# Antibody mutations at the surface of a WhiB family regulator

The target was a WhiB family transcriptional regulator from *Streptomyces triticirhizae*, possibly a single domain of it. The site spanned helices and adjoining loops, with hydrophobic patches among numerous arginines. All structures and binding outcomes here were computed rather than measured.

Target sequence: MDATGSPQPACTGLDLRAFFPKPSDLGERPTAPERYALAVCAVCPIRRRCLRDDLNAATDLSDVNGVFGGLRQAERREIIRARAQAAKDTEVAK

Starting antibody Fv: VH: QVQLVQSGAEVKKPGASVKVSCKASGYTFYDYAISWVRQAPGQGLEWMGWILSEAGRTSYNQKLQGRVTMTTDTSTSTAYMELRSLRSDDTAVYYCARIGVSPIIEDQYWGQGTLVTVSS VL: DIVMTQSPDSLAVSLGERATINCKSSQSFDSDEYVNPDLTWYQQKPGQPPKLLIYWASTRASGVPDRFSGSGSGTDFTLTISSLQAEDVAVYYCQSNEGGPYTFGQGTKLEIK

The two are predicted to dock like this:
Amino acid sequence: MDATGSPQPACTGLDLRAFFPKPSDLGERPTAPERYALAVCAVCPIRRRCLRDDLNAATDLSDVNGVFGGLRQAERREIIRARAQAAKDTEVAK
Amino acid sequence: QVQLVQSGAEVKKPGASVKVSCKASGYTFYDYAISWVRQAPGQGLEWMGWILSEAGRTSYNQKLQGRVTMTTDTSTSTAYMELRSLRSDDTAVYYCARIGVSPIIEDQYWGQGTLVTVSS
Amino acid sequence: DIVMTQSPDSLAVSLGERATINCKSSQSFDSDEYVNPDLTWYQQKPGQPPKLLIYWASTRASGVPDRFSGSGSGTDFTLTISSLQAEDVAVYYCQSNEGGPYTFGQGTKLEIK
């Protein structure tokens, strides 16, 4: 628990560069550096909140880098693409 | 073939300690977390803690009151769970489980369980 | 700590019929269209360790038959077995993977009627 009573991220105190490995593509197995970061996220008590906050902060695909919230770069970019497509569909329907 | 093989059943007296081992094979041990879960006879599951195999980083269930220590030995691909100051209500089957990096990518694997009986 | 409450405690269902098991959390897994709740369902047969059935509230784990499905959001989650088979006799647990500790529900025993 941190000073506010919220659970600390599992990555607290680790070298942040470990969370920006060379990305793999969808359909490939994660690289060894990616698996390290994913394993830390897999046990994180705030994984879902971390993922949501990262996705909400992104304005385009160039903002989506590294491993966050238990997902690789490629997986999070796919979510952003889907969100952008849904927004276009809603705009056209208006 | 991913396998987690746990040490054998133990009988302990109150106040003693127990250290259960969990030997992993069939995967790169230090890439994954190990979770420990226990189950008292006829009761539900209780999460005890996890350990990141490479970093040695841990998180424990506070209800265990600091009586638990989890460690790993990467040279033997073995995780350990030690529970100290045993009480009769610590009688349970103790499981280790490998946490996948993502359930989309990898399955969970569980040890066979270790019965620890605490009685005077 | 988050409390996970299952209902019913036990359930008897005829072969081929639908079984429904509920899990209620003491805290909301707030709604988000793109990020599923981190809620897990396990099956446990006598003398065996738990087996992962459903992760992220609604996604079946590899090798889990189509008759198993998960749904829900917020505080209310459901595991459904659409056509009960004999091998489905087990105790079922939900678990929160948010907010540590990673709390299990108390379990629901499923039996053949």

HC and LC mark the antibody's heavy and light chains, each numbered sequentially. Residues without a chain label belong to the target.

## The light-chain face and its edges

In step 1, HC leucine 52 to isoleucine, LC tyrosine 34 to arginine and LC tyrosine 102 to arginine together produced a predicted loss in binding. HC Leu52 had rested on Val40 and Val43, LC Tyr34 on Ile79 and Arg83, and LC Tyr102 on Pro45 while hydrogen-bonding to the Val43 backbone. The variant could not be placed reliably. Added positive charge may have suited this basic surface poorly, but the mutations were not separated.

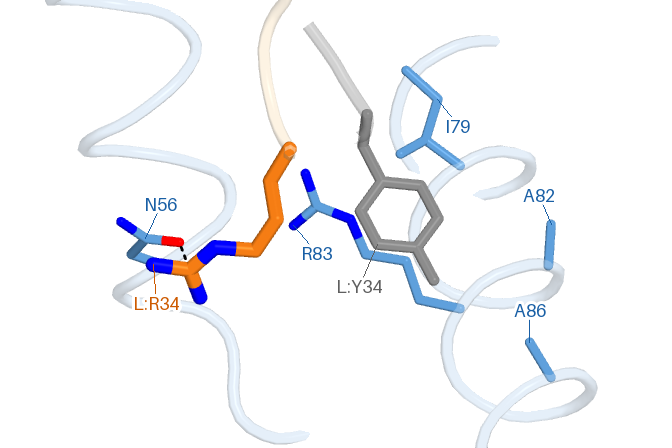
LC tyrosine 34 to arginine near Ile79 and Arg83, with the old side chain gray, the new one orange and target residues blue. Only one of the repeated predictions is pictured each time, with dashes for its possible hydrogen bonds; a bond that most other predictions lack is treated as absent in the text.

With LC aspartate 38 to tryptophan in place, the step 2 binder was predicted to underperform the best design so far, still the starting Fv. A salt bridge to Arg47 gave way to packing against Arg47 and Arg48, and HC Trp50 lost its hydrogen bond to the Val43 backbone. New polar contacts elsewhere apparently did not compensate.

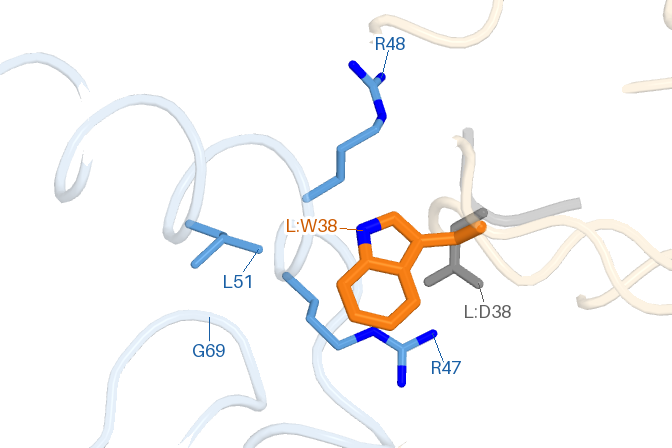
LC aspartate 38 to tryptophan beside Arg47, Arg48 and Leu51.

Step 3, LC serine 31 to alanine, probably made no real difference to predicted affinity. Both residues only grazed Arg48, suggesting that the hydroxyl contributed little.

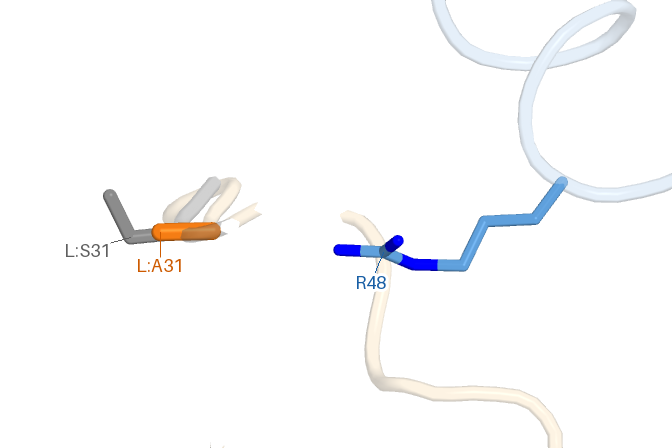
LC serine 31 to alanine beside Arg48.

In step 4, LC proline 37 to isoleucine, LC aspartate 38 to leucine and LC glycine 99 to tyrosine were expected to lower affinity sharply. No dependable pose emerged. LC Pro37 had only brushed Arg48, whereas LC Asp38 had paired with Arg47 and LC Gly99 had formed a backbone-to-backbone hydrogen bond with Pro45. Lost charge, added bulk or altered loop shape could each have contributed.

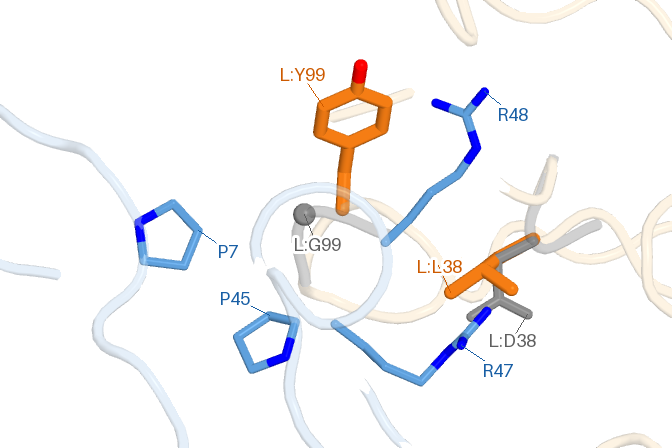
LC glycine 99 to tyrosine and LC aspartate 38 to leucine, laid onto the earlier pose near Pro45, Arg47 and Arg48.

The predicted effect of step 5, LC valine 35 to isoleucine, was neutral. The larger residue extended its packing from Arg48 and Leu51 to Arg52 and Leu55 but lost a backbone hydrogen bond to Arg48, possibly an even trade.

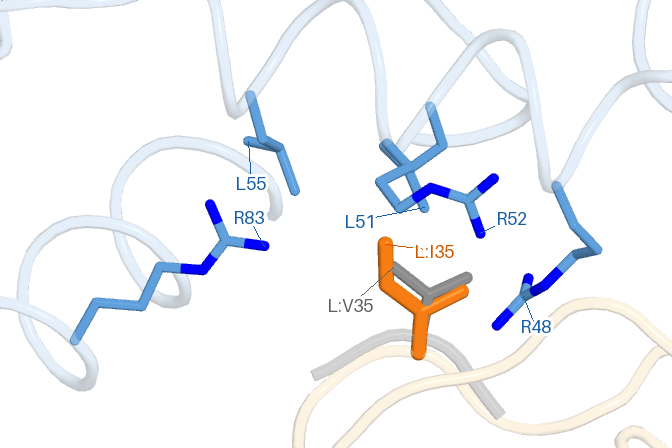
LC valine 35 to isoleucine among Arg48, Leu51, Arg52 and Leu55.

In step 6, modeling suggested that LC tyrosine 34 to glycine, LC aspartate 38 to threonine and LC asparagine 97 to arginine together left binding unchanged. The aromatic packing on Ile79 and Arg83 and the Arg47 salt bridge disappeared. LC Arg97, replacing a residue that had skimmed Cys44, hydrogen-bonded to the Ala42 backbone, perhaps offsetting those losses.

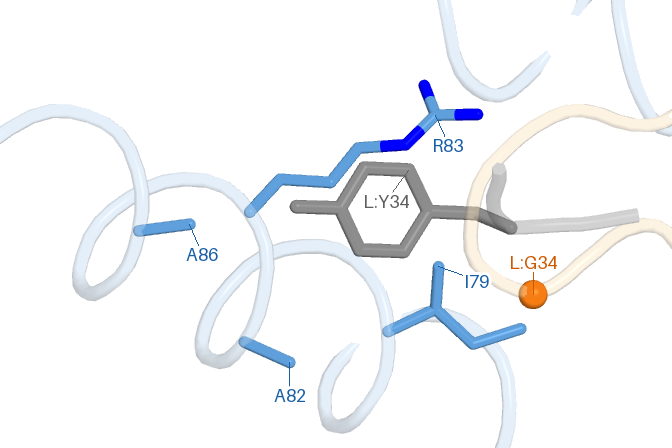
LC tyrosine 34 to glycine near Ile79 and Arg83.

Introduced in step 7, LC glycine 99 to aspartate produced a predicted loss in binding. The glycine had hydrogen-bonded to the Pro45 backbone, and the variant gave no reliable pose to explain the loss. Nothing had yet displaced the starting Fv.

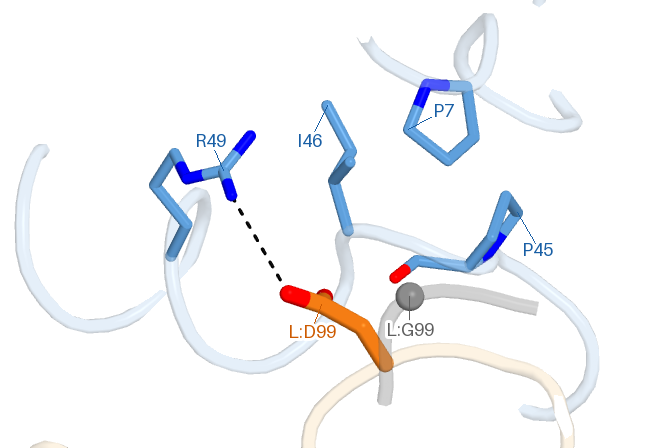
LC glycine 99 to aspartate near Pro45, Ile46 and Arg49.

## Around Pro45 and the Arg47–Arg52 helix

With LC aspartate 30 to glutamate, the step 8 binder was predicted to outperform the starting Fv and became the best design so far. The Arg52 salt bridge persisted, while a backbone hydrogen bond to Arg48 gave way to packing against Arg49. LC Trp56 also gained contact with Arg48, although LC Glu98 lost its salt bridge there. The extra methylene plausibly let the acid lie along one arginine while pairing with another.

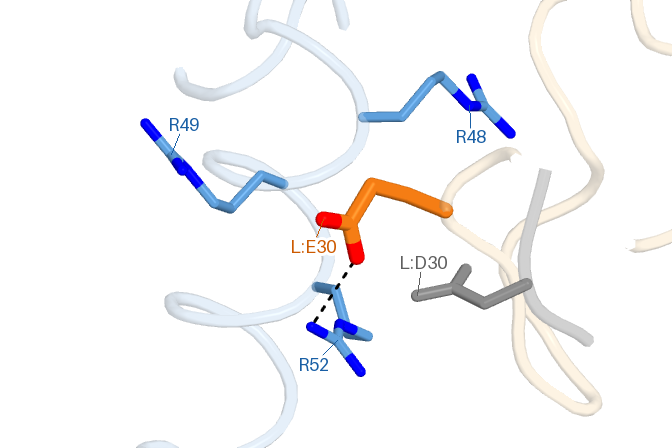
LC aspartate 30 to glutamate beside Arg48, Arg49 and Arg52.

Step 9, LC tyrosine 102 to arginine alone, probably reduced predicted affinity. The tyrosine's contacts with Val43 and Pro45 were replaced by a hydrogen bond to the Ala42 backbone, and HC Trp50 lost its bond to Val43. The new positive charge sat close to Arg47, making repulsion a likely contributor.

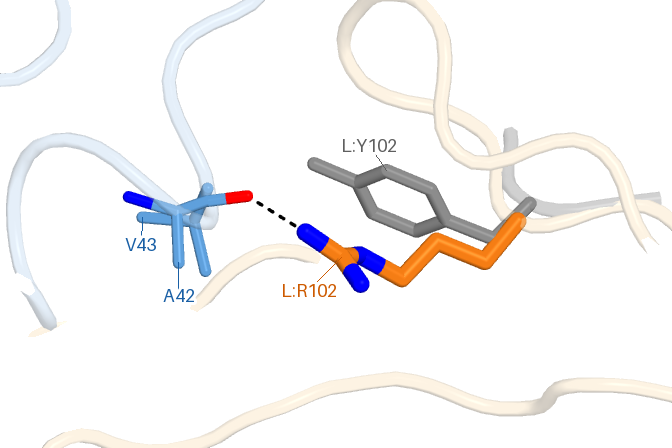
LC tyrosine 102 to arginine near Ala42 and Val43, with the old binder laid onto the new pose.

In step 10, LC aspartate 38 to glutamate was expected to lower affinity. The glutamate kept the Arg47 salt bridge and added one to Arg48, while LC Asp32 lost contact with Arg52. These contacts did not readily explain the result, though the longer side chain may have fitted less well.

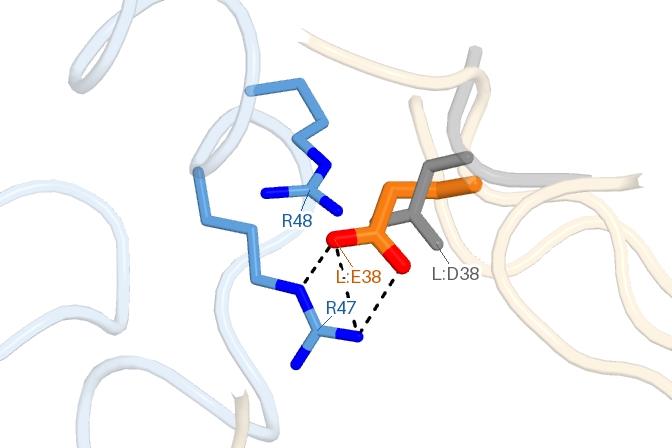
LC aspartate 38 to glutamate beside Arg47 and Arg48.

In step 11, the predicted effect of HC aspartate 31 to tyrosine, LC valine 35 to tryptophan and LC glycine 99 to valine was a large reduction in binding. The original residues had supplied a salt bridge to Arg35, packing against Arg48, Leu51 and Arg52, and the Pro45 hydrogen bond, respectively. All the replacements were bulkier, but the complex could not be modeled confidently and none could be singled out.

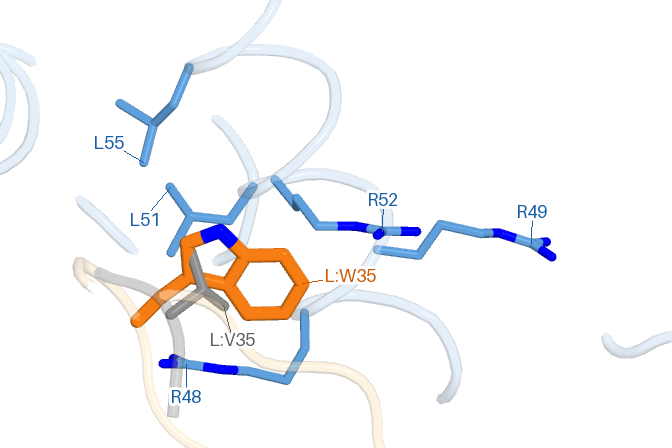
LC valine 35 to tryptophan, laid onto the earlier pose near Arg48, Leu51 and Arg52.

The modeled complex in step 12 suggested that LC glycine 99 to lysine did not change binding. The backbone hydrogen bond to Pro45 survived. Glycine was therefore not required, and side-chain size alone could not explain the earlier loss with aspartate.

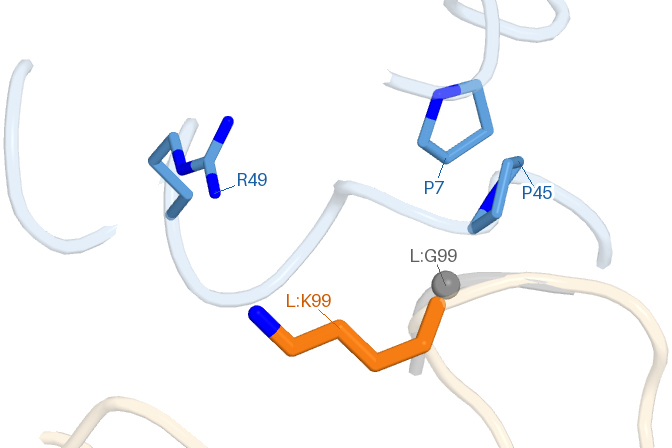
LC glycine 99 to lysine near Pro7, Pro45 and Arg49.

Introduced in step 13, LC aspartate 38 to asparagine produced a large predicted loss in binding, with no trustworthy pose. The amide kept roughly the same shape but lacked the charge that had paired with Arg47. That pairing probably mattered in this setting, although threonine had been tolerated alongside the other mutations of step 6.

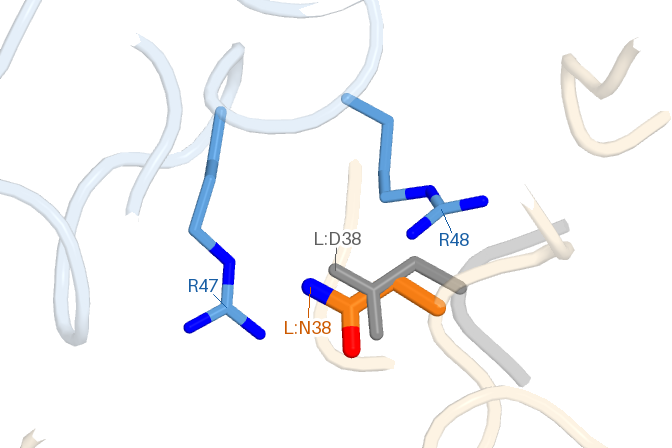
LC aspartate 38 to asparagine beside Arg47 and Arg48.

## The Arg35–Val43 helix and the interface rim

With HC glutamate 54 to serine, HC isoleucine 104 to histidine and LC aspartate 32 to asparagine, the step 14 binder was predicted to outperform the best design so far, and all three were carried forward. HC Ser54 settled against Tyr36, which the glutamate had only skimmed, and HC Ala55 joined it. HC Leu52 shifted from Val43 toward Ala39, and HC Trp50 lost its Val43 hydrogen bond. HC His104 gave up the isoleucine's contact with Glu75, while LC Asn32 stayed against Arg52. A closer fit at Tyr36 may have helped, but no mutation was isolated.

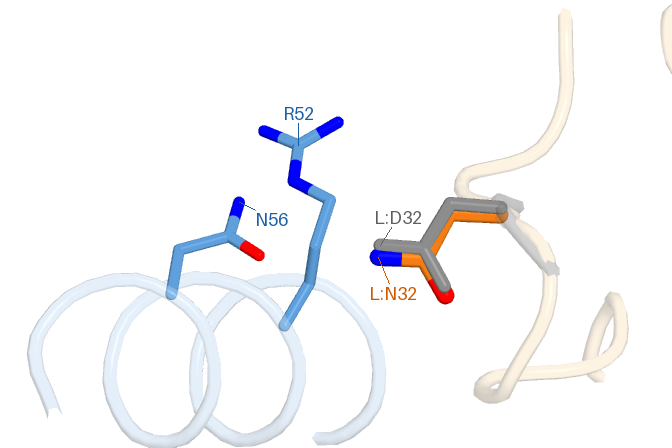
LC aspartate 32 to asparagine near Arg52 and Asn56.

Step 15, LC alanine 61 to glutamate, probably made no real difference to predicted affinity. Neither residue made lasting contact with the target, so the added charge had no evident partner.

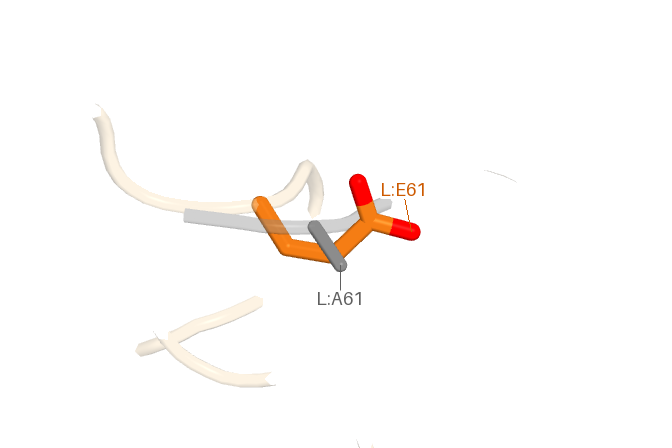
LC alanine 61 to glutamate, with no target residue close enough to be drawn.

In step 16, HC valine 101 to threonine was expected to raise affinity, and it was retained. The similarly shaped threonine preserved packing against Leu38 and Ala39. Elsewhere, HC Asp31 gained a salt bridge to Arg29 and LC Asn97 a backbone hydrogen bond to Arg47, so the benefit may have been indirect.

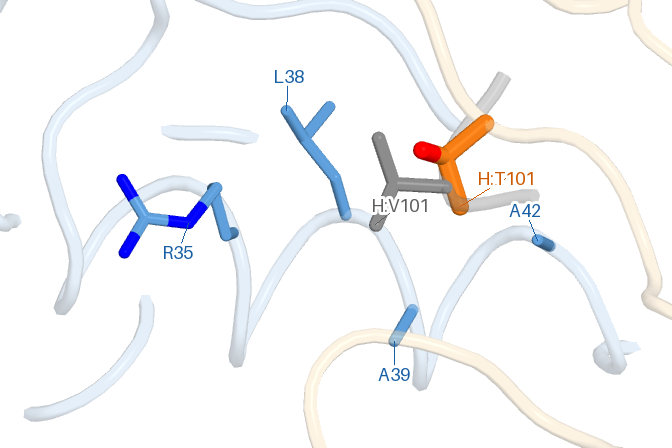
HC valine 101 to threonine near Arg35, Leu38, Ala39 and Ala42.

The predicted effect of step 17, LC tyrosine 34 to threonine, was neutral, and the tyrosine was kept. Packing against Ile79 and Arg83 dwindled to glancing contact with Leu55 and Ile79, while LC Glu30 gained a salt bridge to Arg49. As in step 6, the ring appeared dispensable.

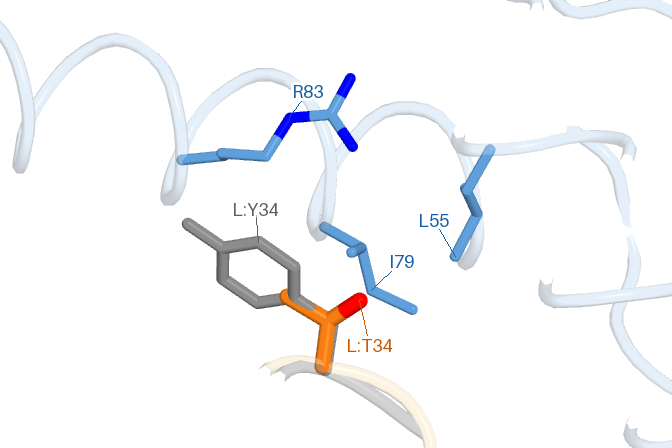
LC tyrosine 34 to threonine near Leu55, Ile79 and Arg83.

## The complex as a whole

The best design overall came from step 16. It carried LC Glu30, LC Asn32, HC Ser54, HC Thr101 and HC His104, and was predicted to bind far better than the starting Fv, with a confidently modeled interface.

Final sequence: VH: QVQLVQSGAEVKKPGASVKVSCKASGYTFYDYAISWVRQAPGQGLEWMGWILSSAGRTSYNQKLQGRVTMTTDTSTSTAYMELRSLRSDDTAVYYCARIGTSPHIEDQYWGQGTLVTVSS VL: DIVMTQSPDSLAVSLGERATINCKSSQSFESNEYVNPDLTWYQQKPGQPPKLLIYWASTRASGVPDRFSGSGSGTDFTLTISSLQAEDVAVYYCQSNEGGPYTFGQGTKLEIK

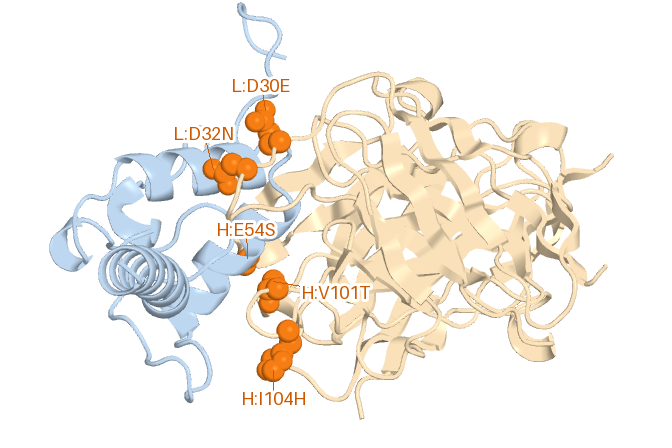
The final complex, with the target pale blue, the binder pale orange and side chains that differ from the start shown as orange spheres.

The predictions favored acids of the right length facing the target's arginines: glutamate at LC 30 for Arg52 and aspartate at LC 38 for Arg47. HC Asp31 paired with Arg29 and Arg35, although it was never changed alone. Along the Arg35–Val43 helix, they favored threonine at HC 101 against Leu38 and Ala39 and, less certainly, serine at HC 54 against Tyr36.

The favored designs also kept a medium aliphatic residue at LC 35 against Leu51, tyrosine at LC 102 bonded to Val43, and the LC 99 backbone bond to Pro45. LC 31, LC 34 and LC 61 tolerated change. The predictions argued against arginine at LC 102, aspartate at LC 99, and tryptophan, glutamate or asparagine at LC 38, as well as combinations that added bulk at several contact positions.